Designing a minibinder against Streptococcus BlpT

Target, helicase BlpT (possibly one domain of it): MVDTQVIRDALRLLEDLQSQFATTAPNSYDDRRMRDLLDEVLAVVRKSKTADNKVLIALERFHKSFSVSVGLGAAELTQPAKKAWRAYDAFHMDQVQGNLHLYGIGIGI

Starting binder, 93 residues: SIEEIRRELVRKFLRGGKYELERFKERTPDDDGDEVAREVARLLRYFEKQFEQLYRELRSSDGKSEEELDKLLLKYAQRLSDFTNRALRRVRR

Modelled complex:
């Protein structure tokens, strides 16, 4: 039940982020890469019924790459896209990294 | 030109540092906590050190492709992100 809620929350937040990010006008290399990161992580999340180690690792890898891209200004985010990212980032730090730590998975992966 | 690329990479890195500091501040209470103040100081010192290292590597990057320079930027940006995440976990326990 708890694992199912983590998956549902991740799916909801990532789909919202994907939707808001898709409204950006530029089709640069960086924008395409960020869209690909979302496609890849959502493919994993959509196929999963529990937040097992495979899913948590995929979420962690997504977060590291996407967060860096946001910080470097790879895309000019609209205010709704920024809000969606901040919501996912908060969820990630609270629910994904906490669960990775609890299971003893190394942060450097 | 290579000089224009290097200037753009420096600008992106500085933007990244500002982003990480803002991300840290948004996730911590606006209070007079000594722990938060110490972590902000620690973040700033770490960011400055990483900037100095990146700058040295950019100065010695003759012959590197734009892709190789982008990978260098990503390496240092990841260090800022990782350090910030660690700081957030310490103050949010």
């Amino acid at each position: 039940m708890v694992d199912t809620q983590v998956i549902r929350d991740a799916l909801r937040l990532l789909e919202d982020l994907q939707s808001q990010f898709a409204t950006t006008a530029p089709n640069s290399y960086d924008d395409r890469r960020m869209r690909d990161l979302l496609d890849e992580v959502l493919a994993v999340v959509r196929k999963s019924k529990t937040a097992d180690n495979k899913v948590l690792i995929a979420l962690e890898r997504f977060h590291k790459s996407f967060s860096v891209s946001v910080g470097l200004g790879a895309a000019e985010l609209t205010q709704p896209a920024k809000k969606a990212w901040r919501a996912y980032d908060a969820f990630h730090m609270d629910q994904v990294q906490g669960n990775l730590h609890l299971y003893g998975i190394g942060i450097g992966i | 030109s290579i000089e224009e690329i290097r200037r753009e990479l420096v600008r992106k890195f500085l933007r990244g540092g500002k982003y990480e500091l803002e991300r840290f501040k948004e996730r911590t209470p606006d209070d007079d906590g000594d722990e938060v103040a110490r972590e902000v100081a620690r973040l700033l010192r770490y960011f400055e050190k990483q900037f100095e290292q990146l700058y040295r590597e950019l100065r010695s990057s003759d012959g590197k492709s734009e892709e190789e320079l982008d990978k260098l930027l990503l390496k240092y940006a990841q260090r800022l992100s990782d350090f910030t995440n660690r700081a957030l976990r310490r103050v949010r326990r």

The site is a mostly helical face of the target, with Leu72 toward one end and Asp89, Met93 and Asp94 toward the other. The binder meets it with helices 1 and 3. Every structure here, and every gain, loss or tie, is estimated by computation rather than measured. Each candidate makes substitutions in the incumbent, the best binder so far, and is compared with it.

What happens when E20D, E26M and R27K are made together in helix 1?

Result: Predicted binding is greatly reduced. Binder Glu20 and Glu26 graze target Ser67 and Arg86, respectively, while their replacements make no steady contact. Lys27 only brushes target Ala90, where arginine packs. Binder Lys12 gains target Leu72, but binder Leu88 loses target Met93. No single substitution can be blamed.

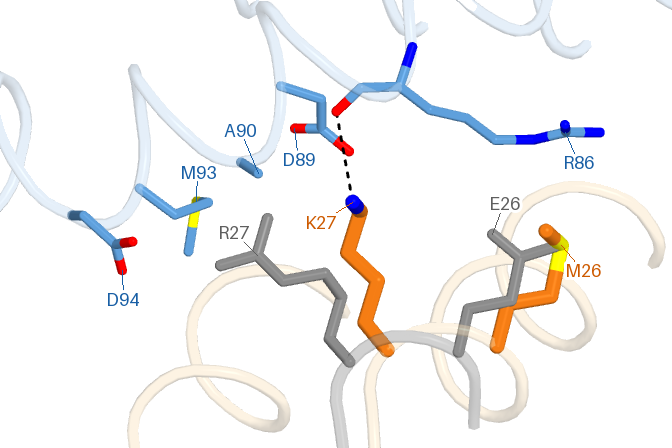
R27K and E26M near target Arg86, Asp89 and Ala90, with old side chains gray, new ones orange and target residues blue. Only one of the repeated predictions is pictured each time, with dashes for its possible hydrogen bonds; the text counts only contacts that most of the models share.

How does Q78E, in helix 3, fare?

Result: The modelled interface improves. Glutamine only skims target Lys64 and Val68, whereas glutamate packs against Lys64. A negative charge beside that lysine is probably favorable, although no salt bridge appears. This candidate becomes the incumbent.

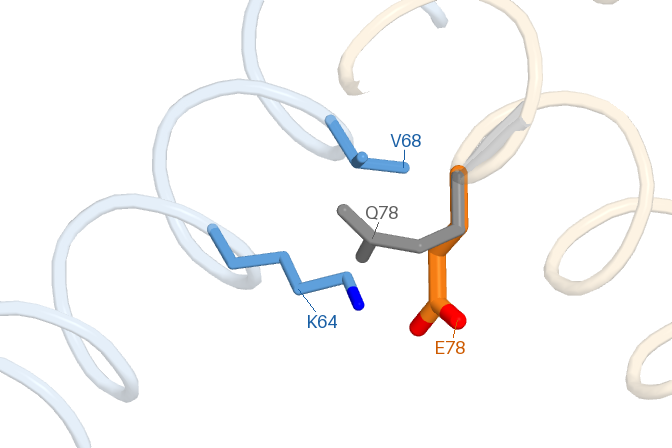
Q78E with target Lys64 and Val68.

What does Y19F do in helix 1?

Result: The candidate is expected to be a much weaker binder. Phenylalanine still lies against target Val70 and Gly71 and adds Ala74, but tyrosine's hydrogen bonds to target Ser67 and Trp85 vanish. Binder Arg15 also leaves target Gly73. Since only a hydroxyl is removed, its bonds likely help anchor this helix.

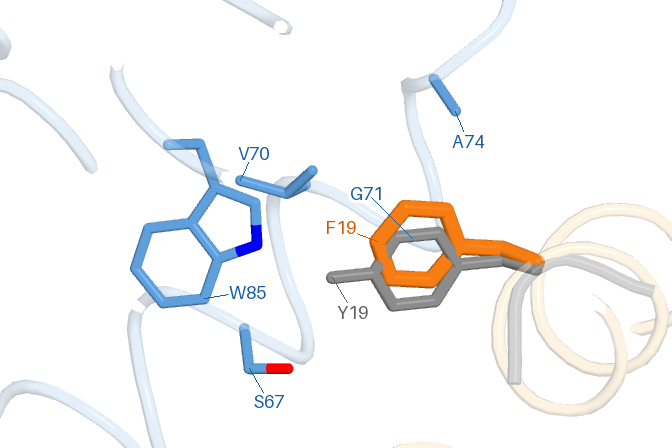
Y19F with target Ser67, Val70, Gly71, Ala74 and Trp85.

And G16A, also in helix 1?

Result: It comes out behind in the prediction. The backbone hydrogen bond to target Gly71 survives, so the contacts do not explain the loss. An added methyl may be awkward where the backbones approach so closely.

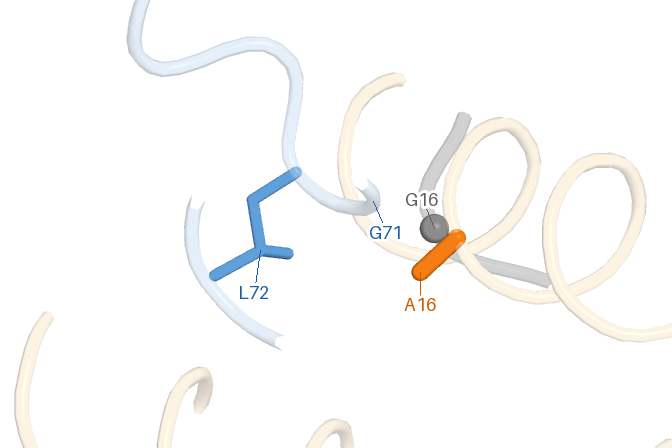
G16A with target Gly71 and Leu72.

What follows from combining R15N and Y19K in helix 1 with E78Q in helix 3?

Result: The modelled interface deteriorates sharply, and no reliable binding arrangement emerges. In the incumbent, Arg15 rests on target Leu72 and Gly73, Tyr19 bonds to target Ser67 and Trp85, and Glu78 meets target Lys64. Losing the tyrosine and glutamate fits the earlier results, but the effects cannot be separated.

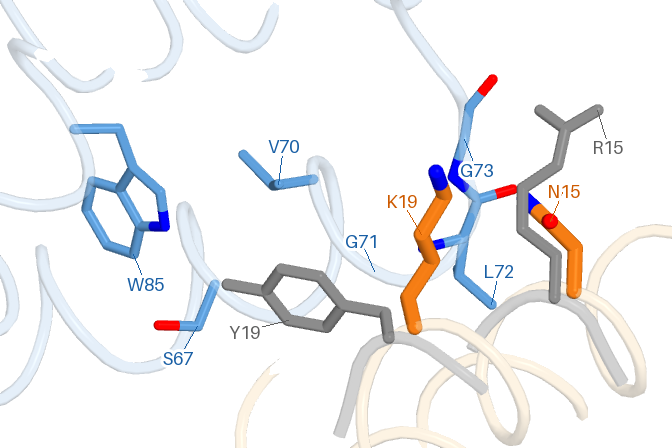
Y19K and R15N with target Ser67, Val70, Gly71, Leu72, Gly73 and Trp85.

What is the effect of E8S in helix 1?

Result: Predicted binding is reduced. Neither residue holds a contact with the target, so the interface offers no explanation. Serine favors helices less than glutamate does, which might matter.

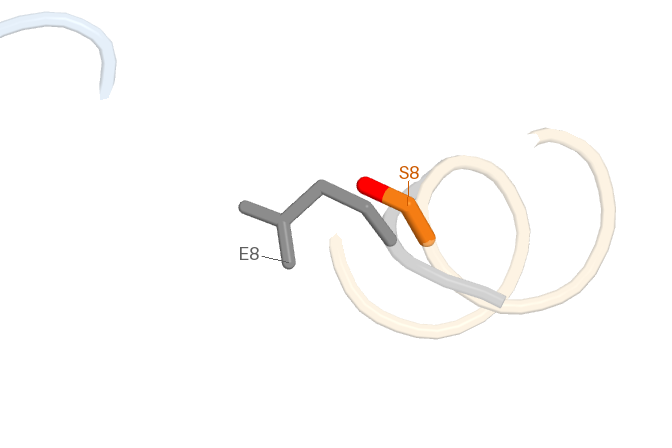
E8S, with no target residue close enough to draw.

How do R15K and R23Y in helix 1 perform alongside D82H in helix 3?

Result: This candidate falls far behind in the prediction. Lys15 merely grazes target Leu72 and Gly73. Tyr23 replaces a salt bridge to target Asp89 with a hydrogen bond and packing, and His82 gives up aspartate's bridge to target Lys64.

Elsewhere, binder Lys12 pairs with target Asp30, binder Arg27 switches from target Ala90 and Asp94 to Asp89, and binder Tyr19 loses its bond to target Ser67. Disrupted charge pairing is a plausible cause, though no substitution is isolated.

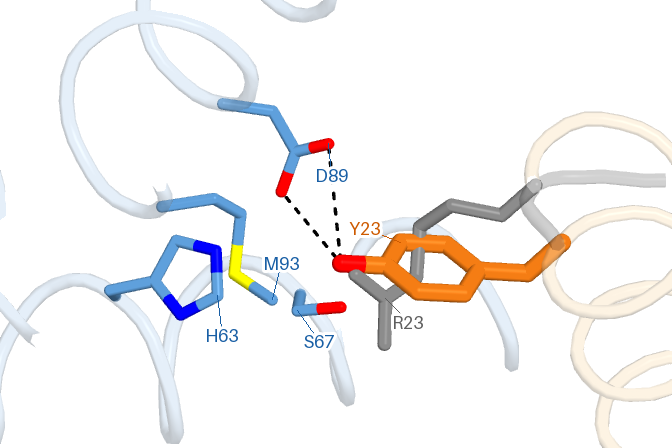
R23Y with target His63, Ser67, Asp89 and Met93.

What about R27Y in helix 1?

Result: Predicted binding is essentially unchanged, and the incumbent stays. Arginine packs against target Ala90 and Met93 and forms a salt bridge with Asp94. Tyrosine keeps Ala90 while lying against and hydrogen bonding to target Asp89. The exchange looks even, suggesting that a positive charge is dispensable here.

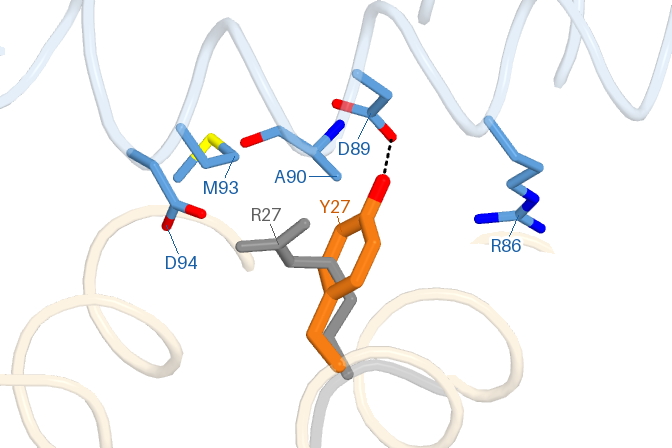
R27Y with target Arg86, Asp89, Ala90, Met93 and Asp94.

What happens with R7A and F13L in helix 1 plus S81H in helix 3?

Result: The candidate is expected to be a stronger binder, and all three substitutions carry forward. Position 7 has no steady target contact either way, and position 13 still just brushes target Leu72. Where Ser81 skims the surface, the larger histidine hydrogen bonds to target His63 and Ser67 and packs against Lys64 and Val68. That makes His81 the likeliest contributor, although it is not tested alone.

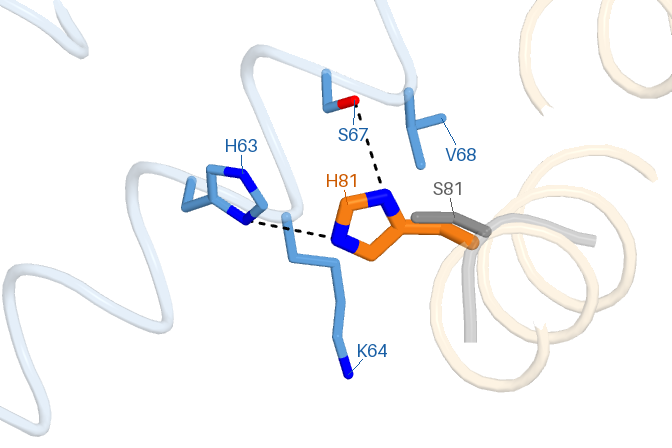
S81H with target His63, Lys64, Ser67 and Val68.

How does R59Q, in helix 2, compare?

Result: It comes out about level in the prediction and is not kept. Neither side chain engages the target, consistent with a position outside the interface.

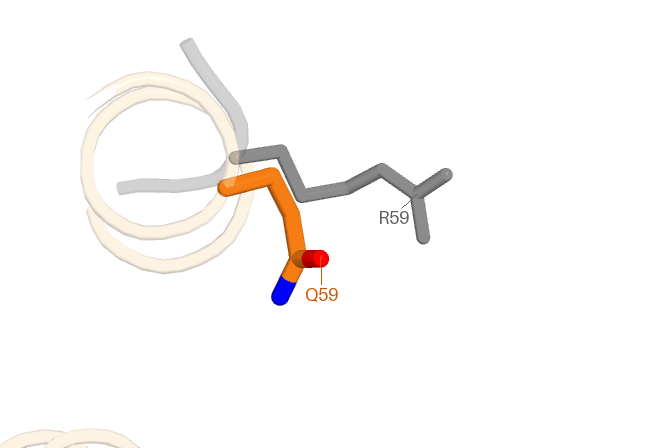
R59Q, with no target residue near enough to show.

What comes of K12M and R27I in helix 1 together with A77M in helix 3?

Result: Predicted binding is greatly reduced, with no dependable placement on the target. In the incumbent, Lys12 grazes target Leu72, Ala77 sits against it, and Arg27 rests on target Ala90. Methionine may crowd the space that alanine fits, but any of these substitutions could be responsible.

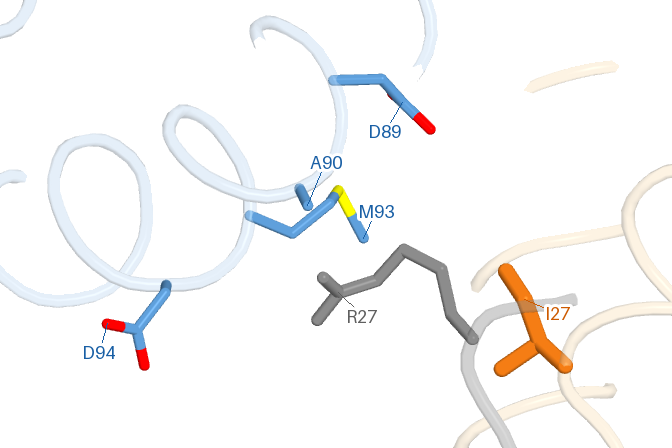
R27I with target Asp89, Ala90, Met93 and Asp94.

And R27L, in helix 1?

Result: This one comes out ahead in the prediction and becomes the incumbent. Leucine retains arginine's packing on target Ala90 and extends it to Asp89, although binder His81 loses its bond to target Ser67. Leucine's shape and helix preference may suit this spot. Hydrophobicity alone is not an established explanation: tyrosine only ties, and isoleucine, like lysine, appears only in a losing combination.

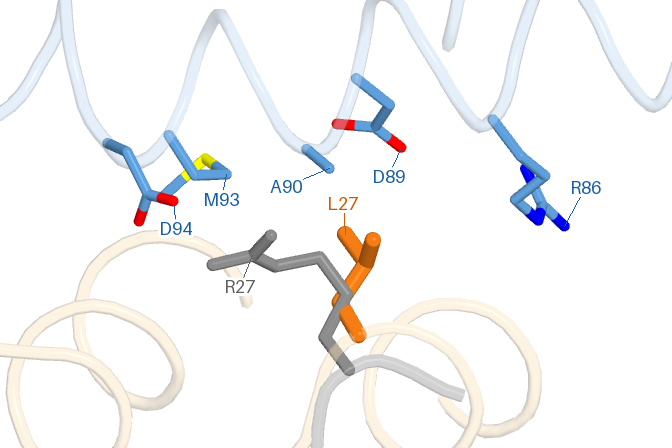
R27L with target Arg86, Asp89, Ala90, Met93 and Asp94.

What does D70N do in helix 3?

Result: The modelled interface is about as good as before, so Asp70 stays. Neither residue makes a lasting target contact, and the charge seems to matter little.

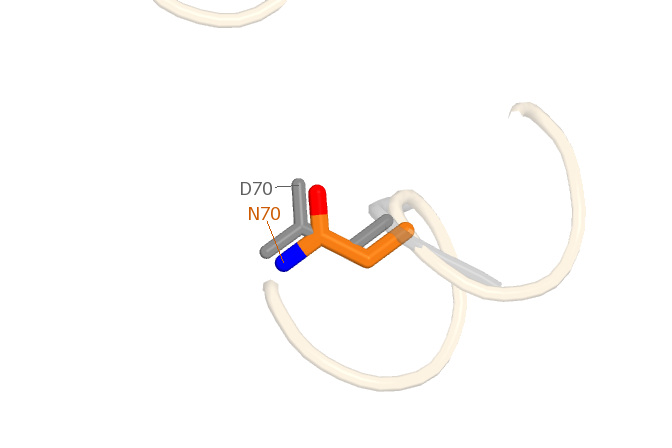
D70N, with no target residue within drawing range.

How does L88I, also in helix 3, fare?

Result: Predicted binding is effectively unchanged, and leucine is retained. Both isomers pack against target Met93, suggesting that this hydrophobic contact tolerates either branching pattern.

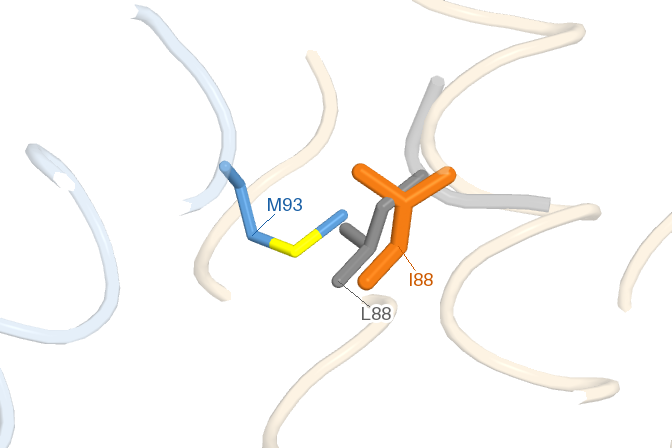
L88I with target Met93.

What happens when Y19N and E22D in helix 1 join E78K in helix 3?

Result: The candidate is expected to be a weaker binder. Asn19 keeps target Gly71 but loses Val70 and the bonds to Ser67 and Trp85. Asp22 newly grazes target Arg86, and Lys78 still packs against target Lys64, now placing like charges together.

Binder Arg15 gains a bond to the backbone of target Leu72, and binder Glu20 one to target Ser67, while target Val68 trades binder His81 for Ala77. These gains apparently fail to compensate, though each substitution's share is unknown.

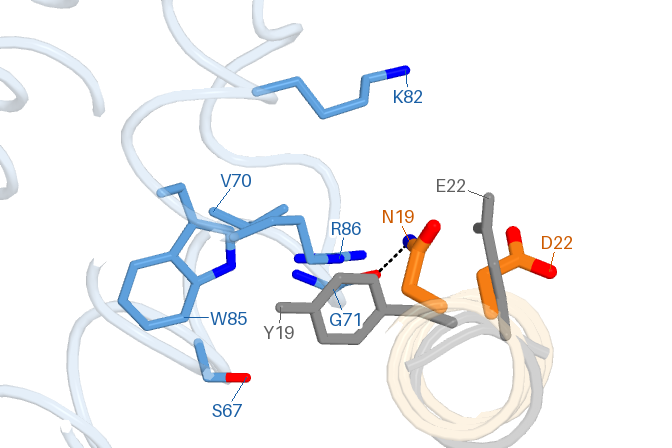
Y19N and E22D with target Ser67, Val70, Gly71, Lys82, Trp85 and Arg86.

What is the effect of N85I in helix 3?

Result: The modelled interface deteriorates markedly. Asparagine packs against target Met93, but isoleucine finds no steady contact and the binder shifts position. Binder Arg15 loses target Gly73, Tyr19 its bond to target Ser67, and Leu27 its packing on target Ala90. The branched side chain may fit poorly, even beside a hydrophobic methionine.

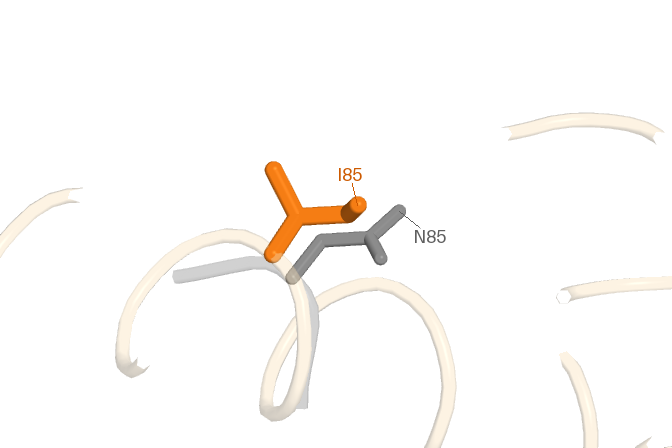
N85I, with the old binder laid onto the new pose and no target residue close enough to draw.

What about R89Y in helix 3?

Result: It roughly ties in the prediction and is not adopted. Tyrosine keeps the packing on target His101 but drops arginine's packing and backbone hydrogen bond with target Gln97. Binder Arg92 gains contact with target Met93, perhaps offsetting the loss.

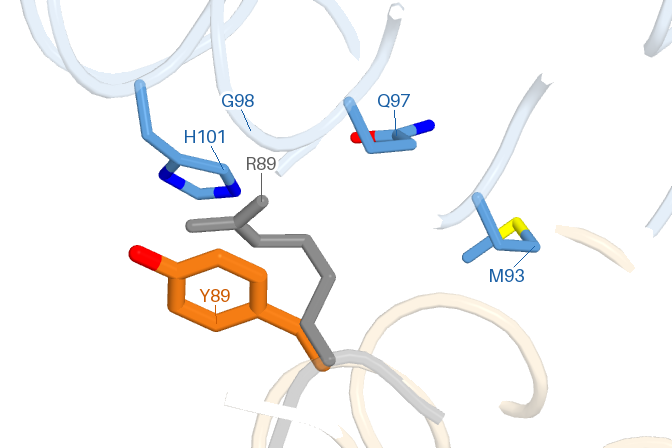
R89Y with target Met93, Gln97, Gly98 and His101.

The best design overall carries R7A, F13L, R27L, Q78E and S81H. It comes out far ahead of the start in the prediction, with a confidently modelled interface.

Its sequence: SIEEIRAELVRKLLRGGKYELERFKELTPDDDGDEVAREVARLLRYFEKQFEQLYRELRSSDGKSEEELDKLLLKYAERLHDFTNRALRRVRR

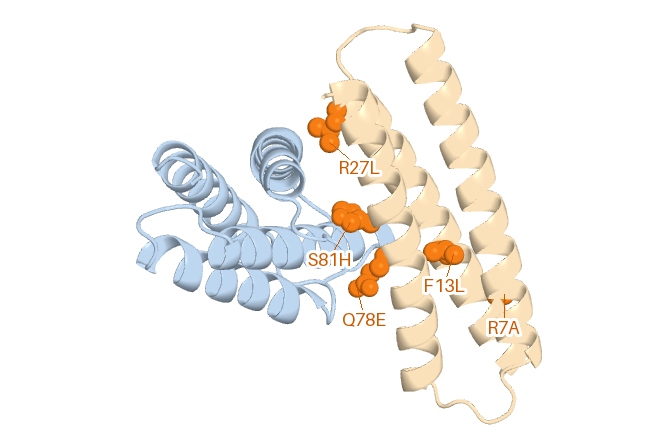
The whole final complex, target pale blue and binder pale orange, with side chains that differ from the start as orange spheres.

What does this target want from a binder? On helix 1, the predictions favor Tyr19, its ring against target Val70 and Gly71 and its hydroxyl bonded to Ser67 and Trp85. They also favor glycine at 16 and leucine at 27, over target Asp89 and Ala90. Binder Arg15, Arg23 and Glu26 pair with target Glu76, Asp89 and Arg86, respectively, though none is tested alone.

On helix 3, the predictions favor acidic residues near target Lys64, with direct support for Glu78 and indirect support for Asp82, and probably histidine at 81 to reach target His63. Binder Leu73 and Ala77 cover target Leu72, while binder Asn85 and either leucine or isoleucine at 88 meet target Met93. Position 89 accepts arginine or tyrosine against target His101, and binder Arg92 pairs with target Asp94.

The predictions argue against removing the hydroxyl at 19, enlarging Gly16, or placing isoleucine at 85. They also disfavor serine at 8, a reminder that a position can matter without touching the target.